Side-chain swaps in an antibody Fv against GlpE

The starting design was an antibody Fv modelled against GlpE, a thiosulfate sulfurtransferase from Alphaproteobacteria. Every structure and binding outcome here came from computation, not measurement.

Target: MNLLARIFGGKPADPDDWVEAADLAALLKSKTPPVIVDVRGPGEFSGPVGHIASARNIPLNQFPNHIAKLVAEPRALVLVCHSDRRSAAAAKMLRRAGRTKVAVLRGGMMGWRT

Starting design: VH: EVQLVESGGGLVQPGGSLRLSCAASEFTFSDYDMSWVRQAPGKGLEWVSVIGYSGNTDYADSVKGRFTISRDNSKNTLYLQMNSLRAEDTGVYYCARLDDDTIAYWGQGTLVTVSS VL: DIQMTQSPSSLSASVGDRVTITCQASQDIISFLNWYQQKPGKAPKLLIFDATKLQTGVPSRFSASGSGTDFTFTISSLQPEDIATYYCHQDYTYPFTFGQGTRLEIK

A model of the two together, with the target as the first chain:
């Protein structure tokens, strides 16, 4: 079973369920990788810190316009920002809209090692 | 109480180099993102650079390619290597700890003067 | 980059006055806006984060409001020790940027 099932299916989660960078790197190599949504601004997404290659960029101030589509996404979602403050806010929006399977990359792109 | 103490400022000629240090104490340094912020004399504040707890870095456009932020977690020390210095780099350089991207705690600053 | 524009650039007020400083962001930053106080010769000090939340140890005469692009900082009753330059700062997206500052004097 994939790592996201362990994270979400275990103990009652705090509202900001987390995934560690090493675990996400492993998930990205799996047969059913999660959808990555990067909520940073476009300049950050294209900037020198880089982004996860498969990520979709949906800036946080535009995120409400995308909630319906993301709630309907059948794959696991992982949210990313520069640290994890913006992505935690986006995760709360999705959970309030009924999306139960969403995680936040702890430490964001500043914590991303691979 | 968070303590951040900068050192290494001084007078340097244009084109020269300088290395700033920031000694951190009273918190777990390795858990936090850290930043440098500068202030030209009589002017406002300008973000310079950030380093994540895992070592990823970012820079203001005005210093990219000239400045390098680094950290040594075993010494609880943040660094700023400044190369190819220009007159406009003159100012007080503050070390800062980020709490969830918010610049929450500041050191006292160290003065860098770039002058012929 | 997000430009942060403060108004006014400077002001004078009497002890006991209500003081208001505004900050405008060039794009929507939600509530990712902080306020700093810098006394002469000193490092900046965080007063307010997340647009409205007081940092620990900050007197209750300081407050702030706003979201989106328009933000307001208020001192309800000015004290002599409030002489400083005040800065707004966005931490919504890199590069993080400051307003140009507002110098507050007691007349």
């Amino acid at each position: 079973m994939n790592l996201l099932a362990r994270i979400f299916g275990g103990k009652p989660a705090d509202p900001d369920d987390w995934v560690e960078a090493a675990d996400l790197a492993a998930l990205l190599k799996s047969k059913t990788p999660p959808v990555i949504v990067d909520v940073r601004g476009p300049g950050e997404f294209s900037g020198p810190v880089g982004h996860i290659a498969s990520a979709r960029n949906i800036p946080l101030n535009q995120f409400p316009n995308h909630i319906a589509k993301l709630v309907a996404e059948p794959r696991a979602l992982v949210l990313v920002c520069h640290s994890d403050r913006r992505s935690a806010a986006a995760a709360k929006m999705l959970r309030r809209a009924g999306r139960t399977k969403v995680a936040v990359l702890r430490g964001g792109m500043m914590g991303w090692r691979t | 109480e968070v303590q951040l103490v900068e050192s290494g400022g001084g007078l340097v000629q244009p084109g020269g180099s300088l290395r700033l240090s920031c000694a951190a104490s009273e918190f777990t340094f390795s858990d936090y993102d850290m930043s440098w912020v500068r202030q030209a004399p009589g002017k406002g504040l300008e973000w310079v650079s950030v380093i994540g707890y895992s070592g990823n870095t970012d820079y203001a456009d005005s210093v990219k390619g000239r400045f390098t932020i680094s950290r040594d977690n075993s010494k609880n020390t943040l660094y700023l290597q400044m190369n190819s210095l220009r007159a406009e780099d003159t100012g007080v350089y503050y070390c800062a700890r980020l709490d969830d991207d918010t610049i929450a705690y500041w050191g006292q600053g160290t003065l860098v003067t770039v002058s012929s | 980059d997000i430009q942060m524009t403060q108004s006014p650039s400077s002001l004078s007020a009497s002890v006991g006055d209500r003081v208001t400083i505004t900050c405008q962001a060039s794009q929507d930053i939600i509530s990712f806006l902080n306020w700093y106080q810098q006394k002469p010769g000193k490092a900046p000090k965080l007063l307010i984060f997340d647009a409205t939340k007081l940092q620990t140890g900050v007197p209750s005469r300081f407050s702030a409001s706003g979201s989106g692009t328009d933000f307001t900082f208020t001192i309800s009753s000015l004290q002599p020790e409030d002489i400083a330059t005040y800065y707004c700062h966005q931490d919504y997206t890199y590069p993080f940027t400051f307003g140009q500052g507002t110098r507050l004097e007691i007349k």

Numbering runs sequentially along each chain. In CDR-H2, VH V50, Y53, S54 and N56 covered the target's G107 to W112 stretch, while CDR-H3 reached target S83 to R85. VL I30, F32 and Y92 gathered around target L60, N61, R85 and R86. VL D91 formed a salt bridge with target R85, and VL T93 and Y94 hydrogen-bonded to target E44. Each mutant was compared with the incumbent, the best design up to that point.

With VH G55L, predicted affinity worsened. This CDR-H2 glycine had only grazed target M110, and the leucine mutant could not be placed reliably. Glycine allows backbone angles that other residues resist, so the loop may have needed it to turn.

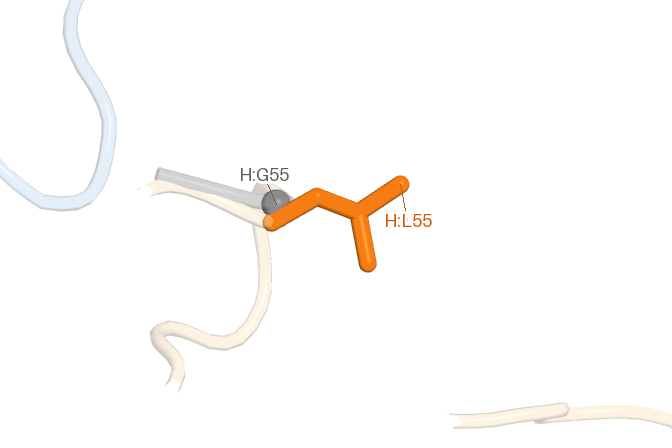
VH G55L, with no target residue near enough to draw; close-ups show old side chains in gray, new ones in orange and target residues in blue. Each close-up shows one of several predicted models, with close polar atoms joined by dashes; some don't hold up in repeat predictions, and the text doesn't count them.

The VH S54G mutant was predicted to bind about as well as the incumbent, which stayed. Serine had hydrogen-bonded to the backbone of target M110 and lain against G111. Glycine bonded to M110 through its own backbone, and VH D33 and N56 picked up packing on target M110 and V49, respectively, perhaps compensating.

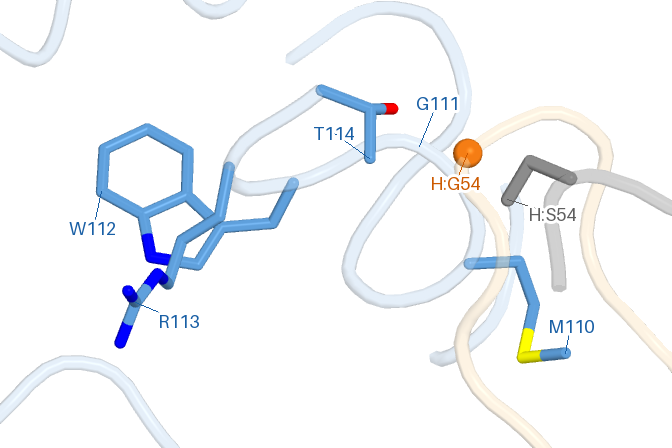
VH S54G beside target M110, G111 and W112.

VH D33N+G55P+D101R was expected to bind far less tightly. VH D33 and G55 had been marginal contacts, whereas D101 had hydrogen-bonded to target S83. No dependable pose emerged. Proline could have strained CDR-H2, or arginine could have been repelled by target R85, but the swaps cannot be judged separately.

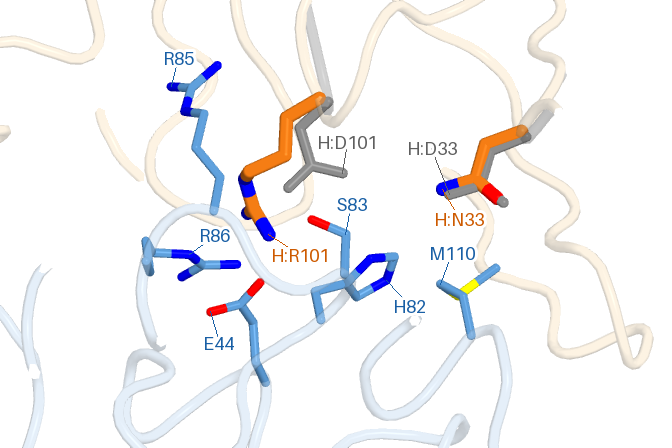
VH D101R and D33N, laid onto the earlier pose, near target H82, S83, R85 and M110.

Following VH N56F, modelled binding was much worse. The asparagine had hydrogen-bonded to the backbone of target M109 and W112 while resting on M110. A phenyl ring cannot make those bonds and needs more room, which probably explains why the mutant found no convincing pose.

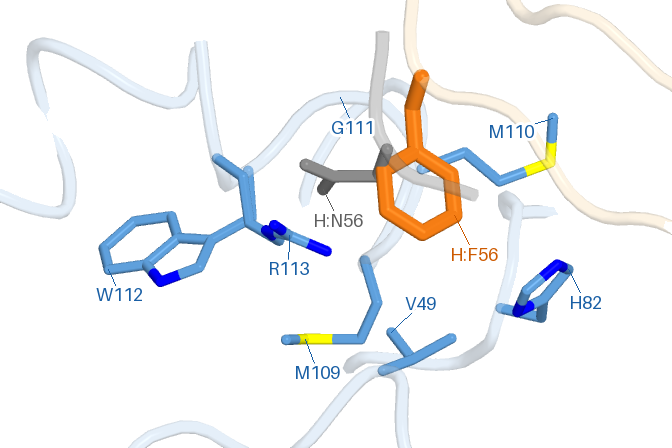
VH N56F by target M109, M110 and W112.

For VL F32D, predicted affinity fell sharply and the pose became uncertain. The CDR-L1 ring had lain against target L60, R85 and R86. An acid near arginines sounds attractive, but their stems are greasy, and aspartate likely gave up too much nonpolar contact with them and the leucine.

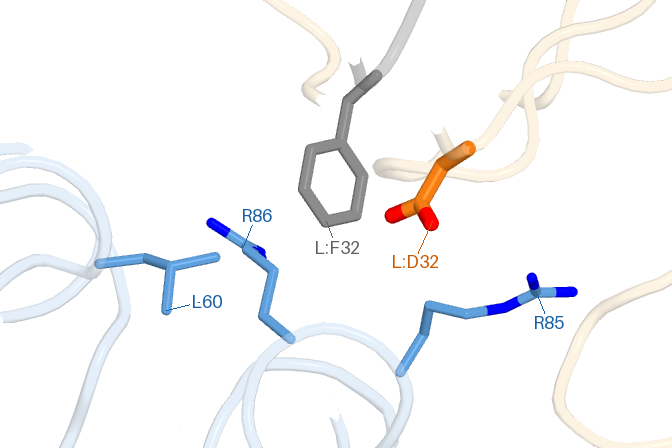
VL F32D facing target L60, R85 and R86.

The VH T57A mutant was the stronger predicted binder and became the incumbent. Threonine and alanine both just brushed target V49 and M110, so the contacts did not explain the gain. An effect on the shape of CDR-H2 is possible.

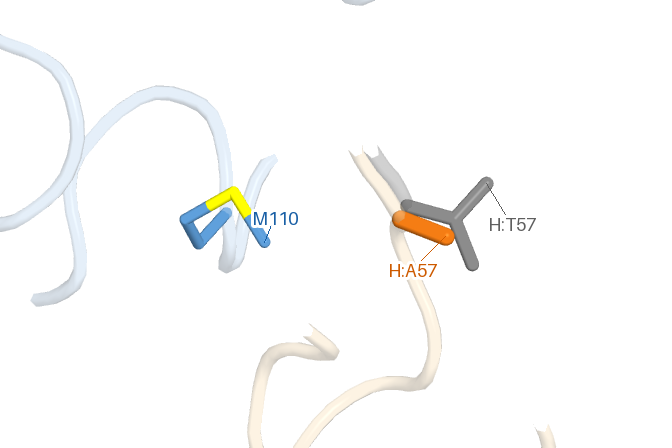
VH T57A near target M110.

VL Y94K was computed to weaken binding greatly. The CDR-L3 tyrosine had packed against target E44 and H82, with its backbone hydrogen-bonded to E44. Lysine might have paired with that glutamate, yet no reliable pose formed. A long, positive side chain may sit poorly so close to target H82 and R86.

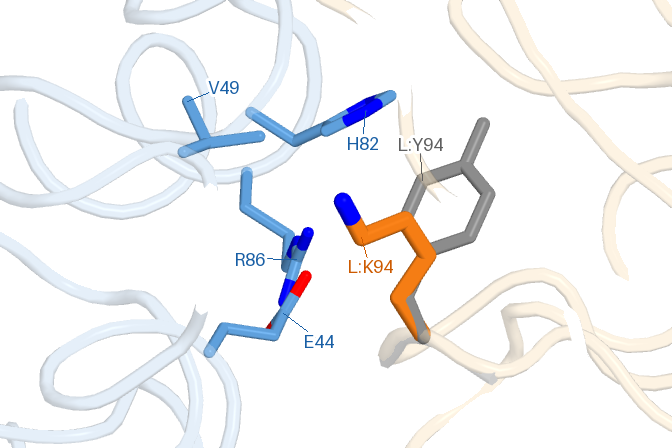
VL Y94K among target E44, V49, H82 and R86.

After VH D33W, the target was predicted to be bound less well. The CDR-H1 aspartate had hardly reached target M110, whereas tryptophan pressed on H82, S83 and M110. However, VH Y53 lost its packing on target G107, and VH S54 on G111. The large ring seems to have made its contacts at the expense of CDR-H2.

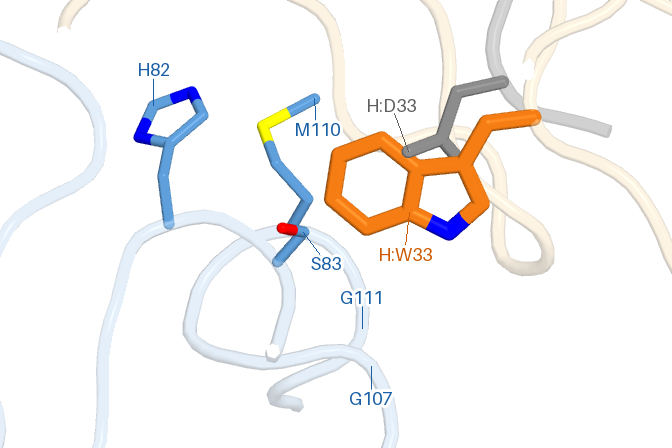
VH D33W against target H82, S83 and M110.

With VH N56Q+D100E+D101G, computed affinity dropped steeply. VH N56 had bonded to the target backbone at M109, M110 and W112, VH D100 to target R85, and VH D101 to target S83. The mutant had no trustworthy pose. Glutamine may have overreached and glycine lacked a side chain to bond with, though neither was tested alone.

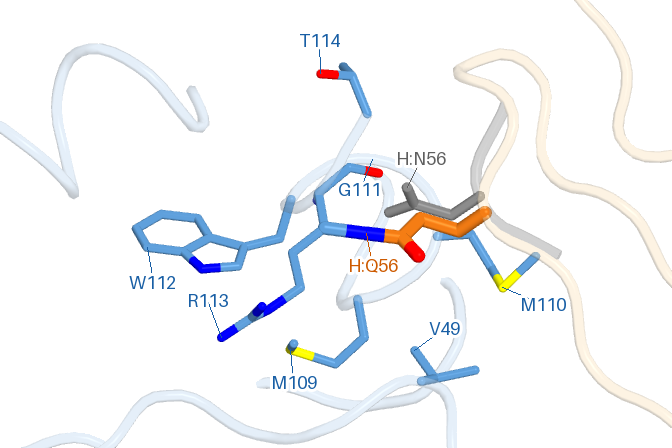
VH N56Q beside target M109 through W112.

The VH G52R mutant came out as the weaker binder in the prediction. Glycine had been at the edge of target M110. Arginine formed a salt bridge with target E44, but lay near the like-charged R86, and the Fv took a different pose. The original arrangement probably had no room for it.

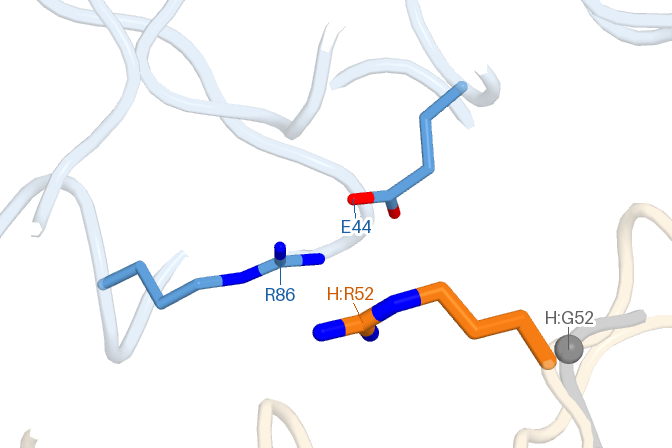
VH G52R near target E44 and R86, with the old binder laid onto the new pose.

VL T93E was expected to tighten binding, and it was carried forward. Threonine's hydrogen bond to target E44 gave way to glutamate packing against that same acid, normally an unfavorable pairing. Elsewhere, VH D100 gained a salt bridge with target K11. That, or the nearby positive charge of target R86, may have offset the repulsion.

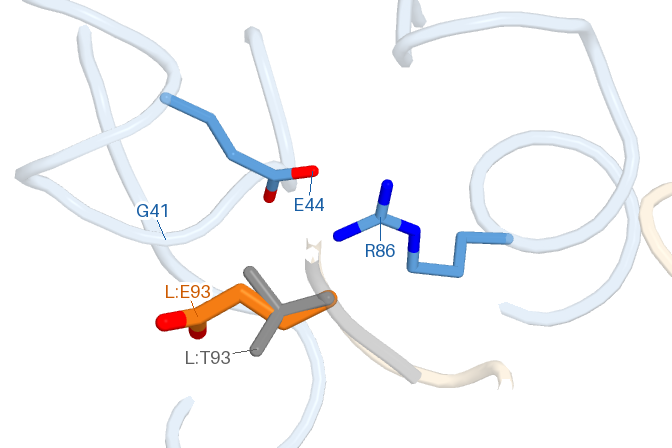
VL T93E near target G41, E44 and R86, with the old binder laid onto the new pose.

Following VL D50E+D91R+E93Q, predicted binding was far poorer. VL E50 kept the salt bridge with target R85, and VL Q93 still packed on target E44, but VL R91 replaced a salt bridge to R85 with a like charge. The pose shifted, VL F32 came off R85, and VH D100 lost target K11. The charge reversal is the likeliest culprit, although it was not isolated.

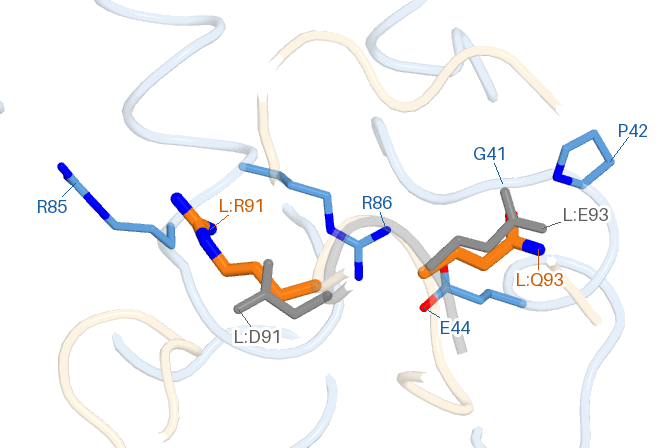
VL E93Q and D91R near target E44, R85 and R86.

With VL Y94T, predicted affinity held roughly level, and the incumbent stayed. Threonine kept the backbone bond to target E44 and the packing on H82, and added a side-chain bond to E44. VH D33 also gained contact with target M110, and VH D99 with target L3 and R6. The aromatic ring appeared dispensable.

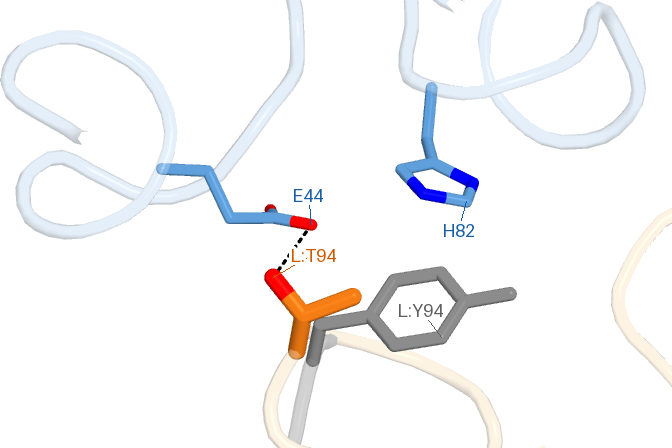
VL Y94T beside target E44 and H82.

The mutant combining VH D58E+D100R with VL Y94V was modelled as the stronger binder and took over as incumbent. VH D100 had paired with target K11 but sat close to the like-charged D84. Arginine instead formed a salt bridge with D84, bonded to its backbone, and packed on D84 and R85. The longer VH E58 stayed on target V49 and reached H82 with a hydrogen bond, while VL V94 preserved the tyrosine's contacts. The pose shifted, bringing VH D101 onto target H82 and VH D33 onto M110. Better charge matching plausibly helped, but the credit belongs to the set.

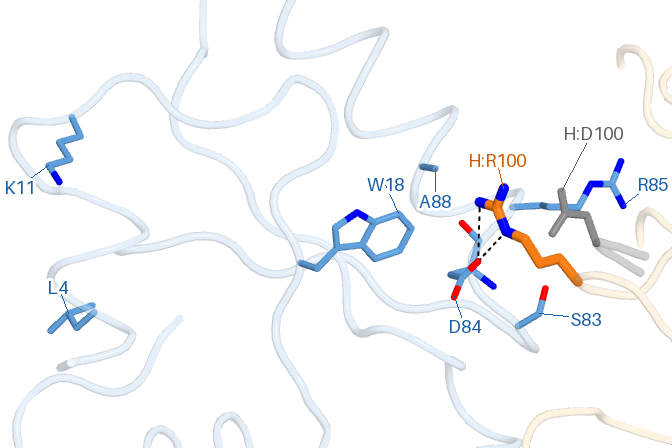
VH D100R near target S83, D84 and R85.

VH A57V left expected binding essentially unchanged and was not kept. Valine, like alanine, only skimmed target V49, so the extra carbons apparently found little to grip.

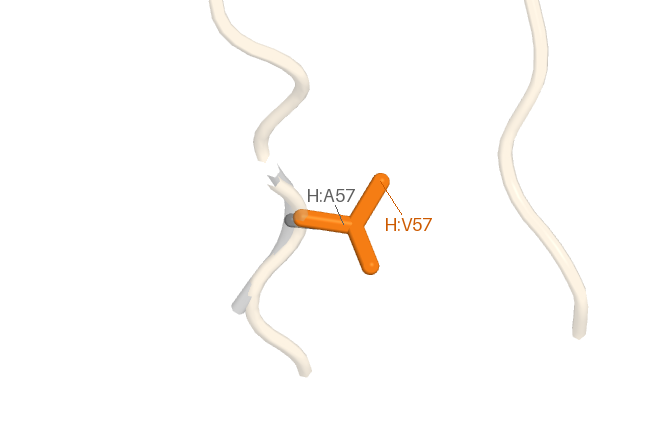
VH A57V, with no target residue close enough to draw.

After VL I30Q, the target was predicted to be bound about as well, so isoleucine stayed. Glutamine kept the packing on target L60 but not N61. VL D28 also let go of N61, and VH R100 lost packing on target D84. New contacts from VH S54 to target M110 and W112, and from VH N56 to target V49, may have balanced this.

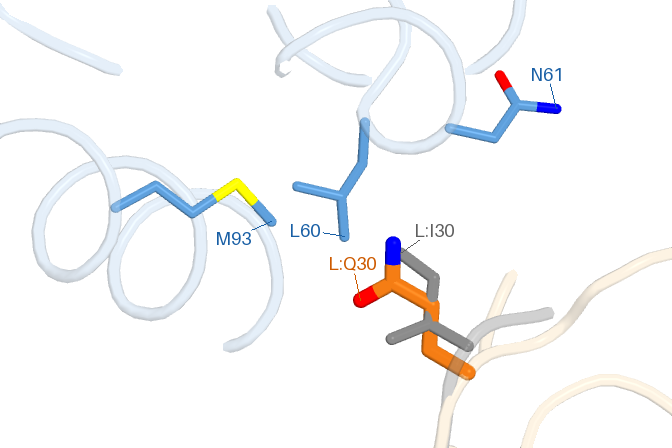
VL I30Q by target L60 and N61.

For VH G52Y+G55S with VL D28G, predicted affinity was much lower, with no credible pose. The glycines had made little or no contact, while VL D28 had packed on target N61 and bonded to it through the backbone. Crowding in CDR-H2 would fit the earlier single swaps at those glycines, but the loss of VL D28 could also have mattered.

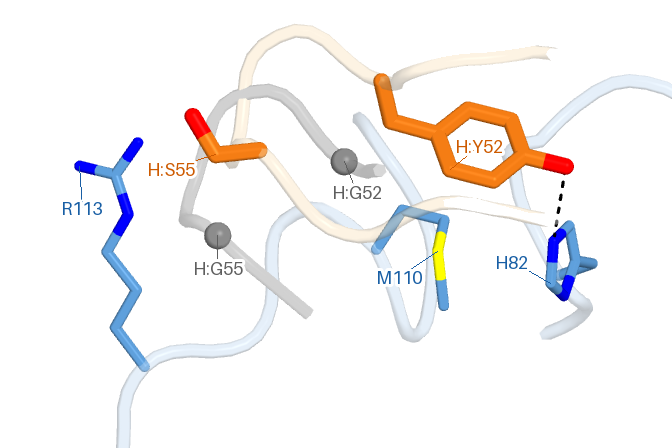
VH G52Y and G55S near target H82, M110 and R113.

The best design overall carried VH T57A+D58E+D100R and VL T93E+Y94V. It was predicted to bind far better than the start, with a confidently modelled interface.

Final design: VH: EVQLVESGGGLVQPGGSLRLSCAASEFTFSDYDMSWVRQAPGKGLEWVSVIGYSGNAEYADSVKGRFTISRDNSKNTLYLQMNSLRAEDTGVYYCARLDRDTIAYWGQGTLVTVSS VL: DIQMTQSPSSLSASVGDRVTITCQASQDIISFLNWYQQKPGKAPKLLIFDATKLQTGVPSRFSASGSGTDFTFTISSLQPEDIATYYCHQDYEVPFTFGQGTRLEIK

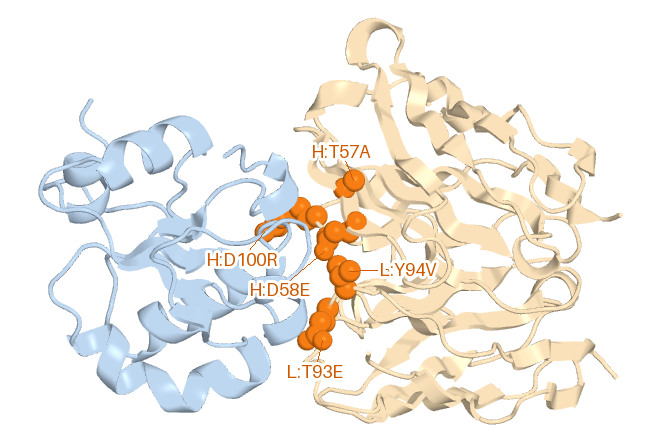
The final complex, with the target in pale blue, the binder in pale orange and side chains that differ from the start as orange spheres.

The predictions favor a binder that meets target R85 with acids at VL D50 and D91, and covers target L60, N61, R85 and R86 with aromatics at VL F32 and Y92. They favor a short amide at VH N56 for the target backbone around M109 and W112. Arginine at VH position 100 opposite target D84, and acids at VH E58 and D101 bonding to target H82 and S83, belonged to the best combination, though their separate worth is unknown.

Near target E44 and H82, the predictions favor glutamate at VL position 93 and an uncharged residue at VL position 94. VH positions 54 and 57 and VL position 30 allowed some variation. The things to avoid, on these models, are replacing VH G52 or G55, bulk at VH positions 33 and 56, an acid in place of VL F32, lysine at VL position 94, and probably a positive charge at VL position 91.